Fitting a nanobody to a SPRY domain surface

How does a binder grip a surface made mostly of loops, where acidic side chains sit among an arginine, exposed backbone and a few nonpolar groups? Burying a charged or polar group costs it its water, so the binder must offer something in return. The target is a SPRY domain-containing protein from Guillardia theta, and the binder is a 114-residue nanobody. All structures here come from modelling, and the effects on binding are computed from them rather than measured.

Target sequence: MGNNAGKTVKSAVGKAQTVVEGGIHGLSACMSKDTGDISDIKKETPVTIGFHGPDIHFDDLRVSGSGVALASESISQDKAYFEVKIAKAEGRWGVGVCKQSVHSSDELNVEGEGWCLSSVQLEYGEGDVIGVTYDQSIFPTALRFYHNGEVLEELTITSIRGEVFPAVHVTDGAVVDCEFDGENGFAYPPPAGFTGVVSMRSVM

Starting nanobody: QVQLVESGGGLVQAEGSLRLSCLVSGDIGSLYILGWYRQAPGKQREFVARIFSKGKTRYADSVRGRFTISKDNSKKTLYLQMGSLQPEDTAVYYCRLDTERVYWGQGTQVTVSS

This is the structural model for those sequences.
Amino acid sequence: MGNNAGKTVKSAVGKAQTVVEGGIHGLSACMSKDTGDISDIKKETPVTIGFHGPDIHFDDLRVSGSGVALASESISQDKAYFEVKIAKAEGRWGVGVCKQSVHSSDELNVEGEGWCLSSVQLEYGEGDVIGVTYDQSIFPTALRFYHNGEVLEELTITSIRGEVFPAVHVTDGAVVDCEFDGENGFAYPPPAGFTGVVSMRSVM
Amino acid sequence: QVQLVESGGGLVQAEGSLRLSCLVSGDIGSLYILGWYRQAPGKQREFVARIFSKGKTRYADSVRGRFTISKDNSKKTLYLQMGSLQPEDTAVYYCRLDTERVYWGQGTQVTVSS
Repeated sequence: MGNNAGKTVKSAVGKAQTVVEGGIHGLSACMSKDTGDISDIKKETPVTIGFHGPDIHFDDLRVSGSGVALASESISQDKAYFEVKIAKAEGRWGVGVCKQSVHSSDELNVEGEGWCLSSVQLEYGEGDVIGVTYDQSIFPTALRFYHNGEVLEELTITSIRGEVFPAVHVTDGAVVDCEFDGENGFAYPPPAGFTGVVSMRSVM
Repeated sequence: QVQLVESGGGLVQAEGSLRLSCLVSGDIGSLYILGWYRQAPGKQREFVARIFSKGKTRYADSVRGRFTISKDNSKKTLYLQMGSLQPEDTAVYYCRLDTERVYWGQGTQVTVSS
């Protein structure tokens, strides 16, 4: 197996490590049993902020500064949902998915490598929630955007290829709160069949 | 090429009013945000108000109810009507345009005397 996608994805598995610090970022308590029951432990590896530009700052899942920040996991499941809340609306922001290399760019919309809804495409205010679905169970793969739970069908993107990460960009005082795996709760129910982004380690 | 030119600043007594204008030249398309920011001496630049291309407005809490942002598409001009001015409103006021890029004007000084 190449290291491109990381570890081979398996069904959700309870005990990897007891990652209590990661659990503070939104894991529910779950218990793993050594005898193979993956039952009722906390999700052991939360999806957090991963690769990011040098001028990005973050505290837990709150992202500020200037540049691009990626989730710590690529999307490996067929139907993934995540949310981004606009915490400070003074600057520019974008929400979407991108290839790993985009973390060094100023914004997400890098042709062929990043795909997003940007702040100029939407009349928004502070506290608004951008929902994103990535559906790779269909052809063509579809990236859809939701504003406060309502789909923005006209902004659907279907030209996406390759491994992608949930991602945001911020600049000029924009601040966003990310919720990738749903451990801290989604503001809106994911569309039918969609779940939060899963960690490769969690599905092993 | 896009340019932003502010005007209408000056000296005004407390409780007075001023109207700032920002002439927007060049083709800015149909997806944009226009806004006003200000910077007092020794302070960081701060958000004042914005208007989206379709007309929705947002204000900083410190100016809500006293300032009104508007635009005139035919004149390509952004306005800030400032009422009930106080000495703490003294600042350089900047016009800003967001498209795929960010554009700033040169600024216009507003001084509110007590």

Residues are numbered sequentially along each chain, without an antibody numbering scheme. Edits are always in the binder. Each variant is made from, and compared with, the best design so far, called the baseline.

At the outset, the binder's CDR1 loop meets target V120 on a short helix, while CDR2 faces the loops bearing target A89, E90, E123 and Y124. CDR3 reaches target D172 and the strand residue R92. Binder framework residues Y37 and F47 contact target E90.

1. This variant combines R96H, D98W and R101E in CDR3. Binder R96 forms a salt bridge with target D172, D98 rests against target R92, and R101 only grazes that arginine. If only improvements are worth keeping, does this set qualify? Prediction: It doesn't; computed binding drops sharply, and the model cannot place the binder reliably. Losing the salt bridge or crowding the site with tryptophan could be responsible, but the edits cannot be judged separately.

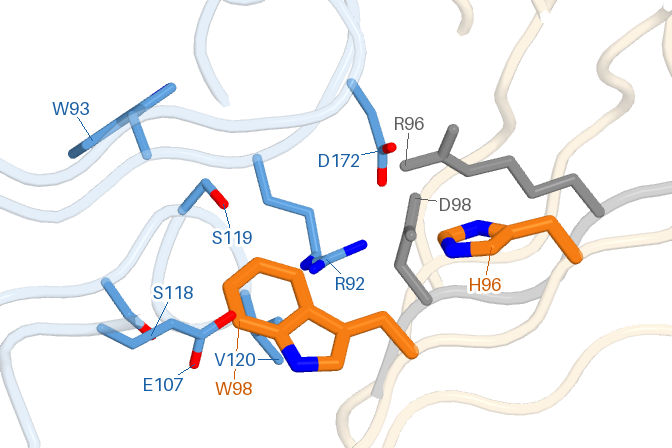
D98W and R96H are shown with target residues including R92, V120 and D172, with old side chains in gray, new ones in orange and the target in blue. The close-ups each come from a single predicted structure, whose polar contacts are dashed; only those that persist from model to model count as bonds in the text.

2. The edits are I33L in CDR1, G55V in CDR2 and V102P in CDR3. Binder I33 lies against target V120, G55 skims target E123, and V102 leans on target R92. Do they compromise binding? Prediction: Yes, severely, and no dependable model of the complex emerges. Replacing glycine and introducing proline both restrict the backbone, while leucine reshapes a nonpolar contact. Any of these might matter.

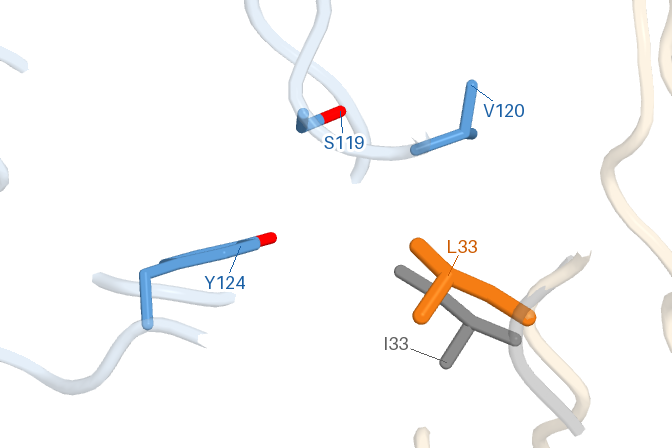
I33L is shown with target S119, V120 and Y124.

3. Y32S replaces a CDR1 tyrosine that makes only slight contact with target V120. What happens to complex formation? Prediction: It is strongly disfavoured, and the binder's position becomes uncertain. So small a contact does not explain this. The ring may instead support the shape of the binder's own loops.

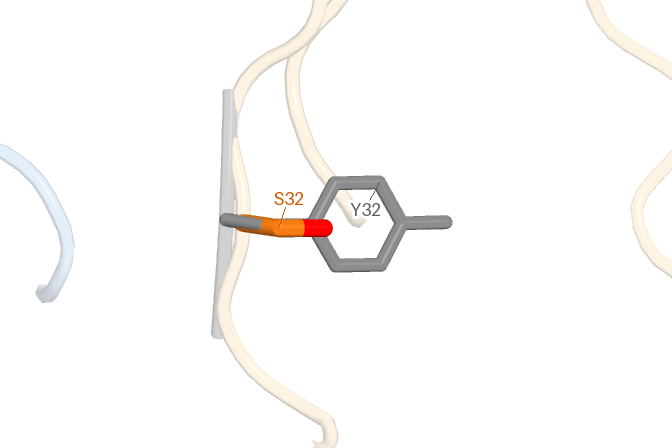
Y32S is laid onto the baseline's pose, with no target residue close enough to be drawn.

4. K56D reverses a charge in CDR2. Binder K56 rests on target E123 and hydrogen-bonds to it through its backbone. Does the edit hurt binding? Prediction: Yes, it hurts badly, leaving no trustworthy binding geometry. Aspartate is shorter than lysine and puts negative charge beside a glutamate, so it probably brings both poorer packing and repulsion.

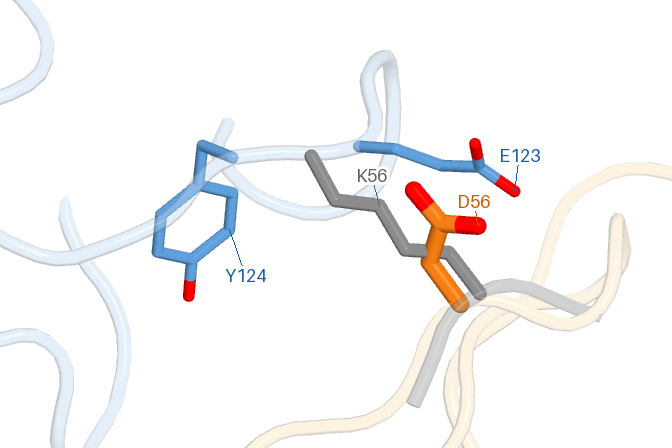
K56D is shown with target E123 and Y124.

5. R58K exchanges one positive side chain for another in CDR2, where binder R58 brushes target Y124 and G125. What does this do to the strength of the complex? Prediction: It weakens it. Lysine makes the same faint contacts, but binder R50 loses its hydrogen bond to target Y124. The effect may therefore be indirect, through the positioning of neighbouring side chains.

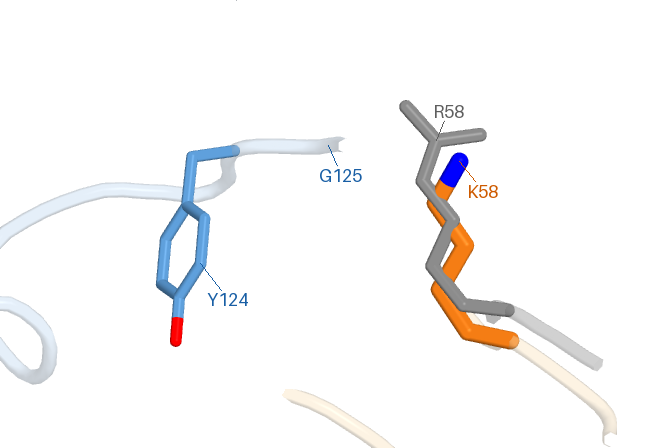
R58K is shown with target Y124 and G125.

6. L31F enlarges a CDR1 residue that just reaches target V120 and Q121. Is binding lost? Prediction: No, it is preserved at about the same level. The ring settles against both residues, and binder F52 gains contact with target L122, yet this brings no clear benefit. The baseline remains the starting design.

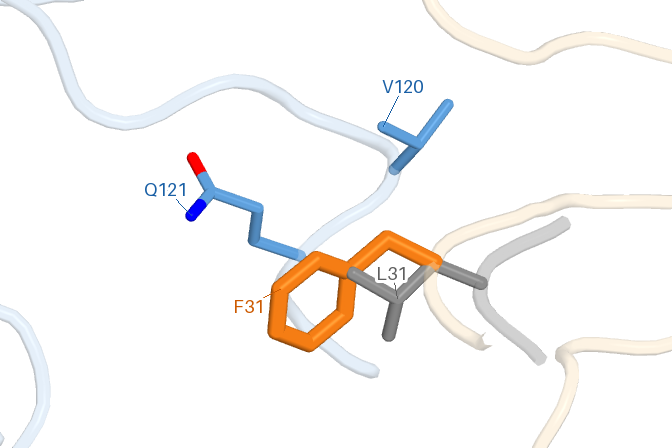
L31F is shown with target V120 and Q121.

7. F52A and G55K in CDR2 come with D98L in CDR3. Binder F52 lies across target E123 and Y124, G55 is at the fringe of E123, and D98 sits against target R92. Does this set earn a place by improving binding? Prediction: It doesn't; binding falls steeply, with no reliable placement of the binder. Removing an aromatic ring and an acid beside an arginine are both plausible costs, though neither is isolated here.

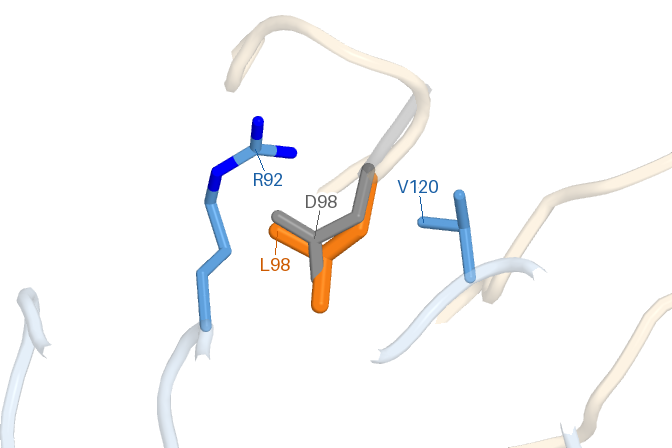
D98L is laid onto the baseline's pose, with target R92 and V120.

8. F52G, made alone, removes the CDR2 side chain that covers target E123 and Y124. Is binding compromised? Prediction: Yes, it is weaker. Glycine scarcely reaches E123. Binder S53 gains hydrogen bonds to E123, and binder K56 shifts its packing from E123 to Y124. Binder R50 stops packing against target E90, and E100 loses its backbone bond to target R92. The new contacts apparently cannot make up for the missing ring.

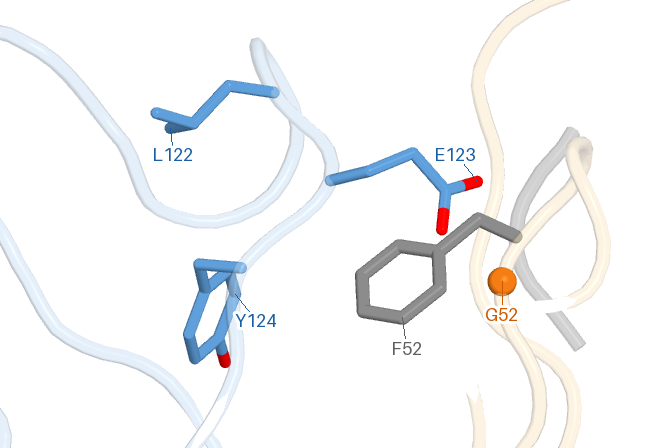
F52G is shown with target L122, E123 and Y124.

9. K56H puts a ring in place of the CDR2 lysine that packs and hydrogen-bonds against target E123. How does complex formation respond? Prediction: It is disfavoured, and the modelled arrangement is unreliable. The decline is smaller than with aspartate. Histidine is mostly neutral, so both results fit a preference for a long, positive side chain beside this glutamate.

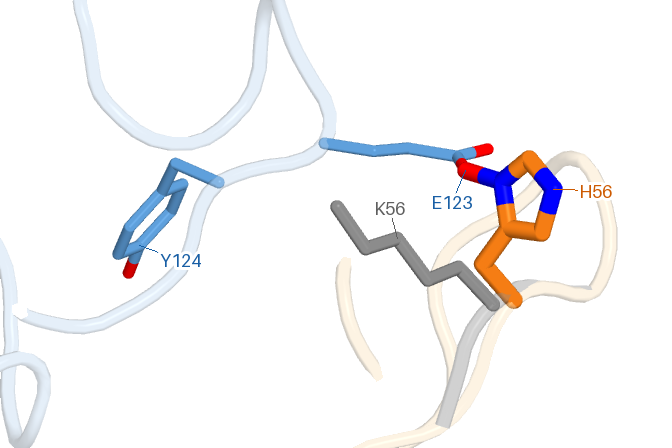
K56H is shown with target E123 and Y124.

10. K54R and R58Y in CDR2 are combined with T99G in CDR3. Binder K54 lightly touches target E123, R58 brushes target Y124 and G125, and the T99 backbone hydrogen-bonds to target R92. Do these edits hurt binding? Prediction: No, they help, and this variant becomes the baseline. Binder Y58 packs against target A89 and hydrogen-bonds to target E126. R54 bonds to E123 through its backbone, and G99 keeps the backbone bond to R92. Binder R50 gains a bond to the target G91 backbone, while binder E100 loses its bond to R92. Tyrosine's ring and hydroxyl plausibly suit this mixed patch, but the credit belongs to the set.

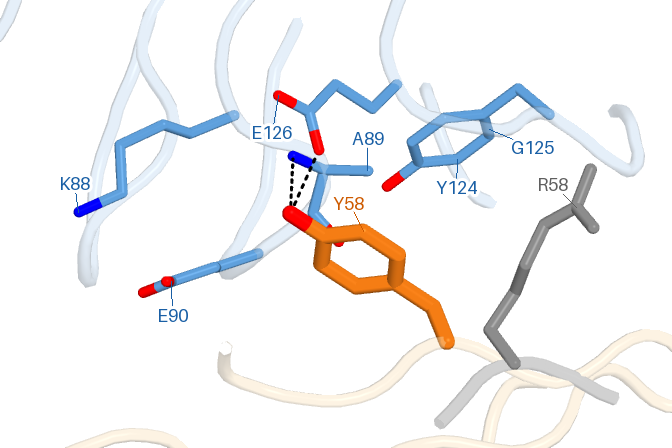
R58Y is shown with target residues including A89, Y124, G125 and E126.

11. R54K restores the original CDR2 lysine, replacing an arginine whose backbone hydrogen-bonds to target E123. What does this do to the strength of the complex? Prediction: It strengthens it, giving a new baseline. Lysine keeps the same bond, so the contacts do not explain the gain. The earlier improvement evidently does not need K54R. R58Y and T99G carry forward, their separate contributions unknown.

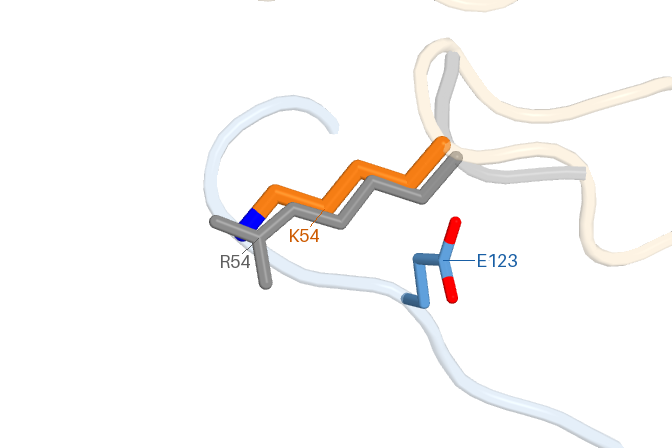
R54K is shown with target E123.

12. F52H substitutes a polar ring for the CDR2 phenylalanine lying on target E123 and Y124. Is binding lost? Prediction: No, it stays about level, and the baseline keeps F52. Histidine packs against target L122 and E123 and hydrogen-bonds to the backbone of target V120 and L122. Binder R50 gives up contacts with target E90 and G91, packs on Y124, and bonds to its backbone instead of its side chain. Together with F52G, this suggests that the position needs bulk and that either ring can supply it.

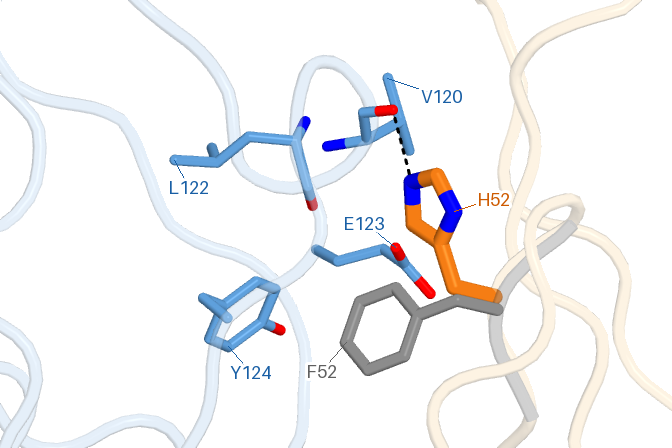
F52H is shown with target V120, L122, E123 and Y124.

13. I33V trims one carbon from the CDR1 side chain resting on target V120. Does it qualify as an improvement? Prediction: It doesn't; binding goes down sharply. Valine still contacts V120, and binder Y58 adds packing against target E126. However, binder G55 loses a backbone bond to target E123, and K56 loses contact with target Y124. Isoleucine's exact shape may help seat the neighbouring CDR2 loop.

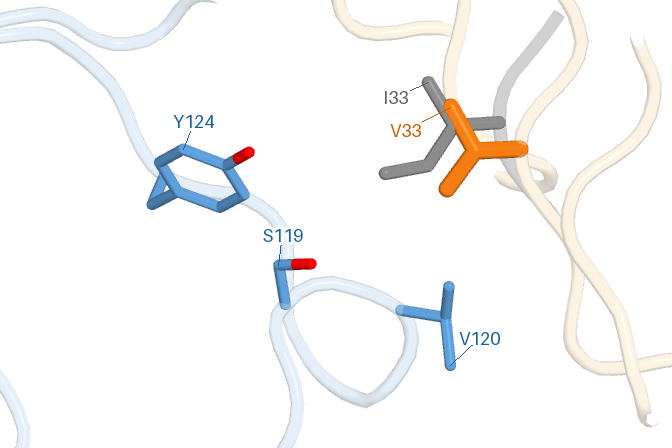
I33V is shown with target S119, V120 and Y124.

14. R50H shortens a CDR2 residue that packs against target E90 and hydrogen-bonds to target Y124 and the backbone of target A89 and G91. Does it compromise binding? Prediction: It doesn't; it strengthens it, and H50 enters the baseline. Histidine only grazes A89, E90 and Y124. Binder Y37 now packs on target D172 and bonds to its backbone, while binder V102 loses contact with target R92. Perhaps the smaller residue lets the framework settle closer, or avoids the cost of burying arginine's charge.

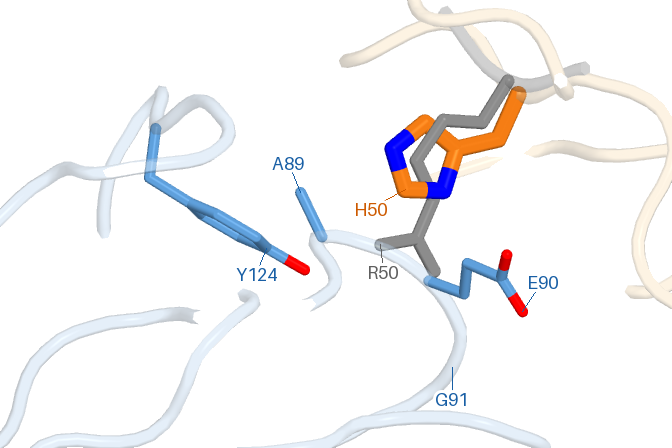
R50H is shown with target A89, E90, G91 and Y124.

15. I33V in CDR1 is joined by D98V and E100R in CDR3. Binder I33 contacts target V120, D98 now forms a salt bridge with target R92, and the E100 backbone again bonds to R92. What happens to complex formation? Prediction: It is strongly disfavoured, with no credible docked arrangement. I33V is already costly alone in an earlier baseline. Removing two acids and adding an arginine near R92 may do further harm, but this variant cannot establish that.

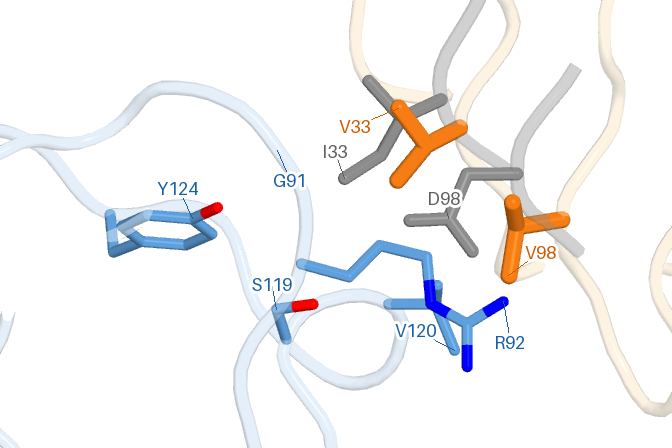
D98V and I33V are shown with target residues including R92, V120 and Y124.

16. G55S adds a small polar side chain in CDR2, where glycine makes only marginal contact with target E123. Does it hurt binding? Prediction: No, binding is essentially unchanged. Serine bonds to E123 through its backbone and seems to be accommodated without clear benefit. The baseline keeps G55.

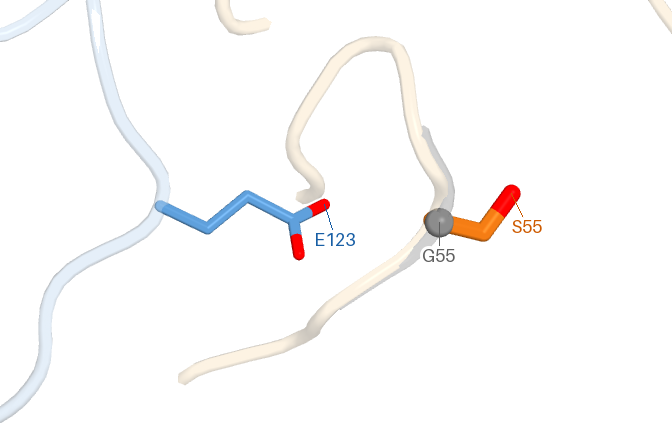
G55S is shown with target E123.

The best design overall is variant 14, carrying R50H, R58Y and T99G. It is predicted to bind far better than the starting nanobody, and its interface is modelled with confidence.

Final nanobody: QVQLVESGGGLVQAEGSLRLSCLVSGDIGSLYILGWYRQAPGKQREFVAHIFSKGKTYYADSVRGRFTISKDNSKKTLYLQMGSLQPEDTAVYYCRLDGERVYWGQGTQVTVSS

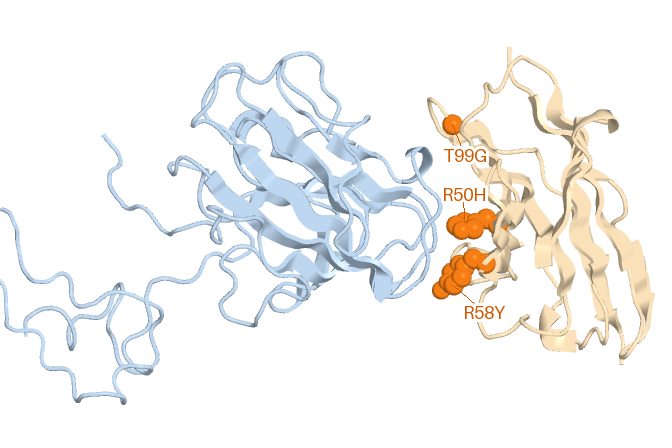
The final complex is shown with the target in pale blue, the binder in pale orange and the side chains that differ from the start as orange spheres.

What does this target want from a binder? The predictions favour isoleucine at binder position 33 against target V120, a ring at 52 beside target E123, and lysine at 56 against that same glutamate. They prefer histidine to arginine at 50 and lysine to arginine at 54. Tyrosine at 58, reaching target A89 and E126, is favoured in combination with glycine at 99.

The final model also pairs binder R96 with target D172 and binder D98 with target R92, while the backbone of binder G99 and E100 bonds to R92. In the framework, F47 rests on target E90, and Y37 bonds to the backbone of target G91 and D172. These contacts look worth preserving, although no single edit tests them.

The predictions argue against shrinking binder Y32 or I33, stripping the side chain from 52, placing aspartate or histidine at 56, or using lysine at 58. Extra contacts at 31 and 55 bring no clear computed gain, so the overall fit appears to matter more than how much any one residue touches.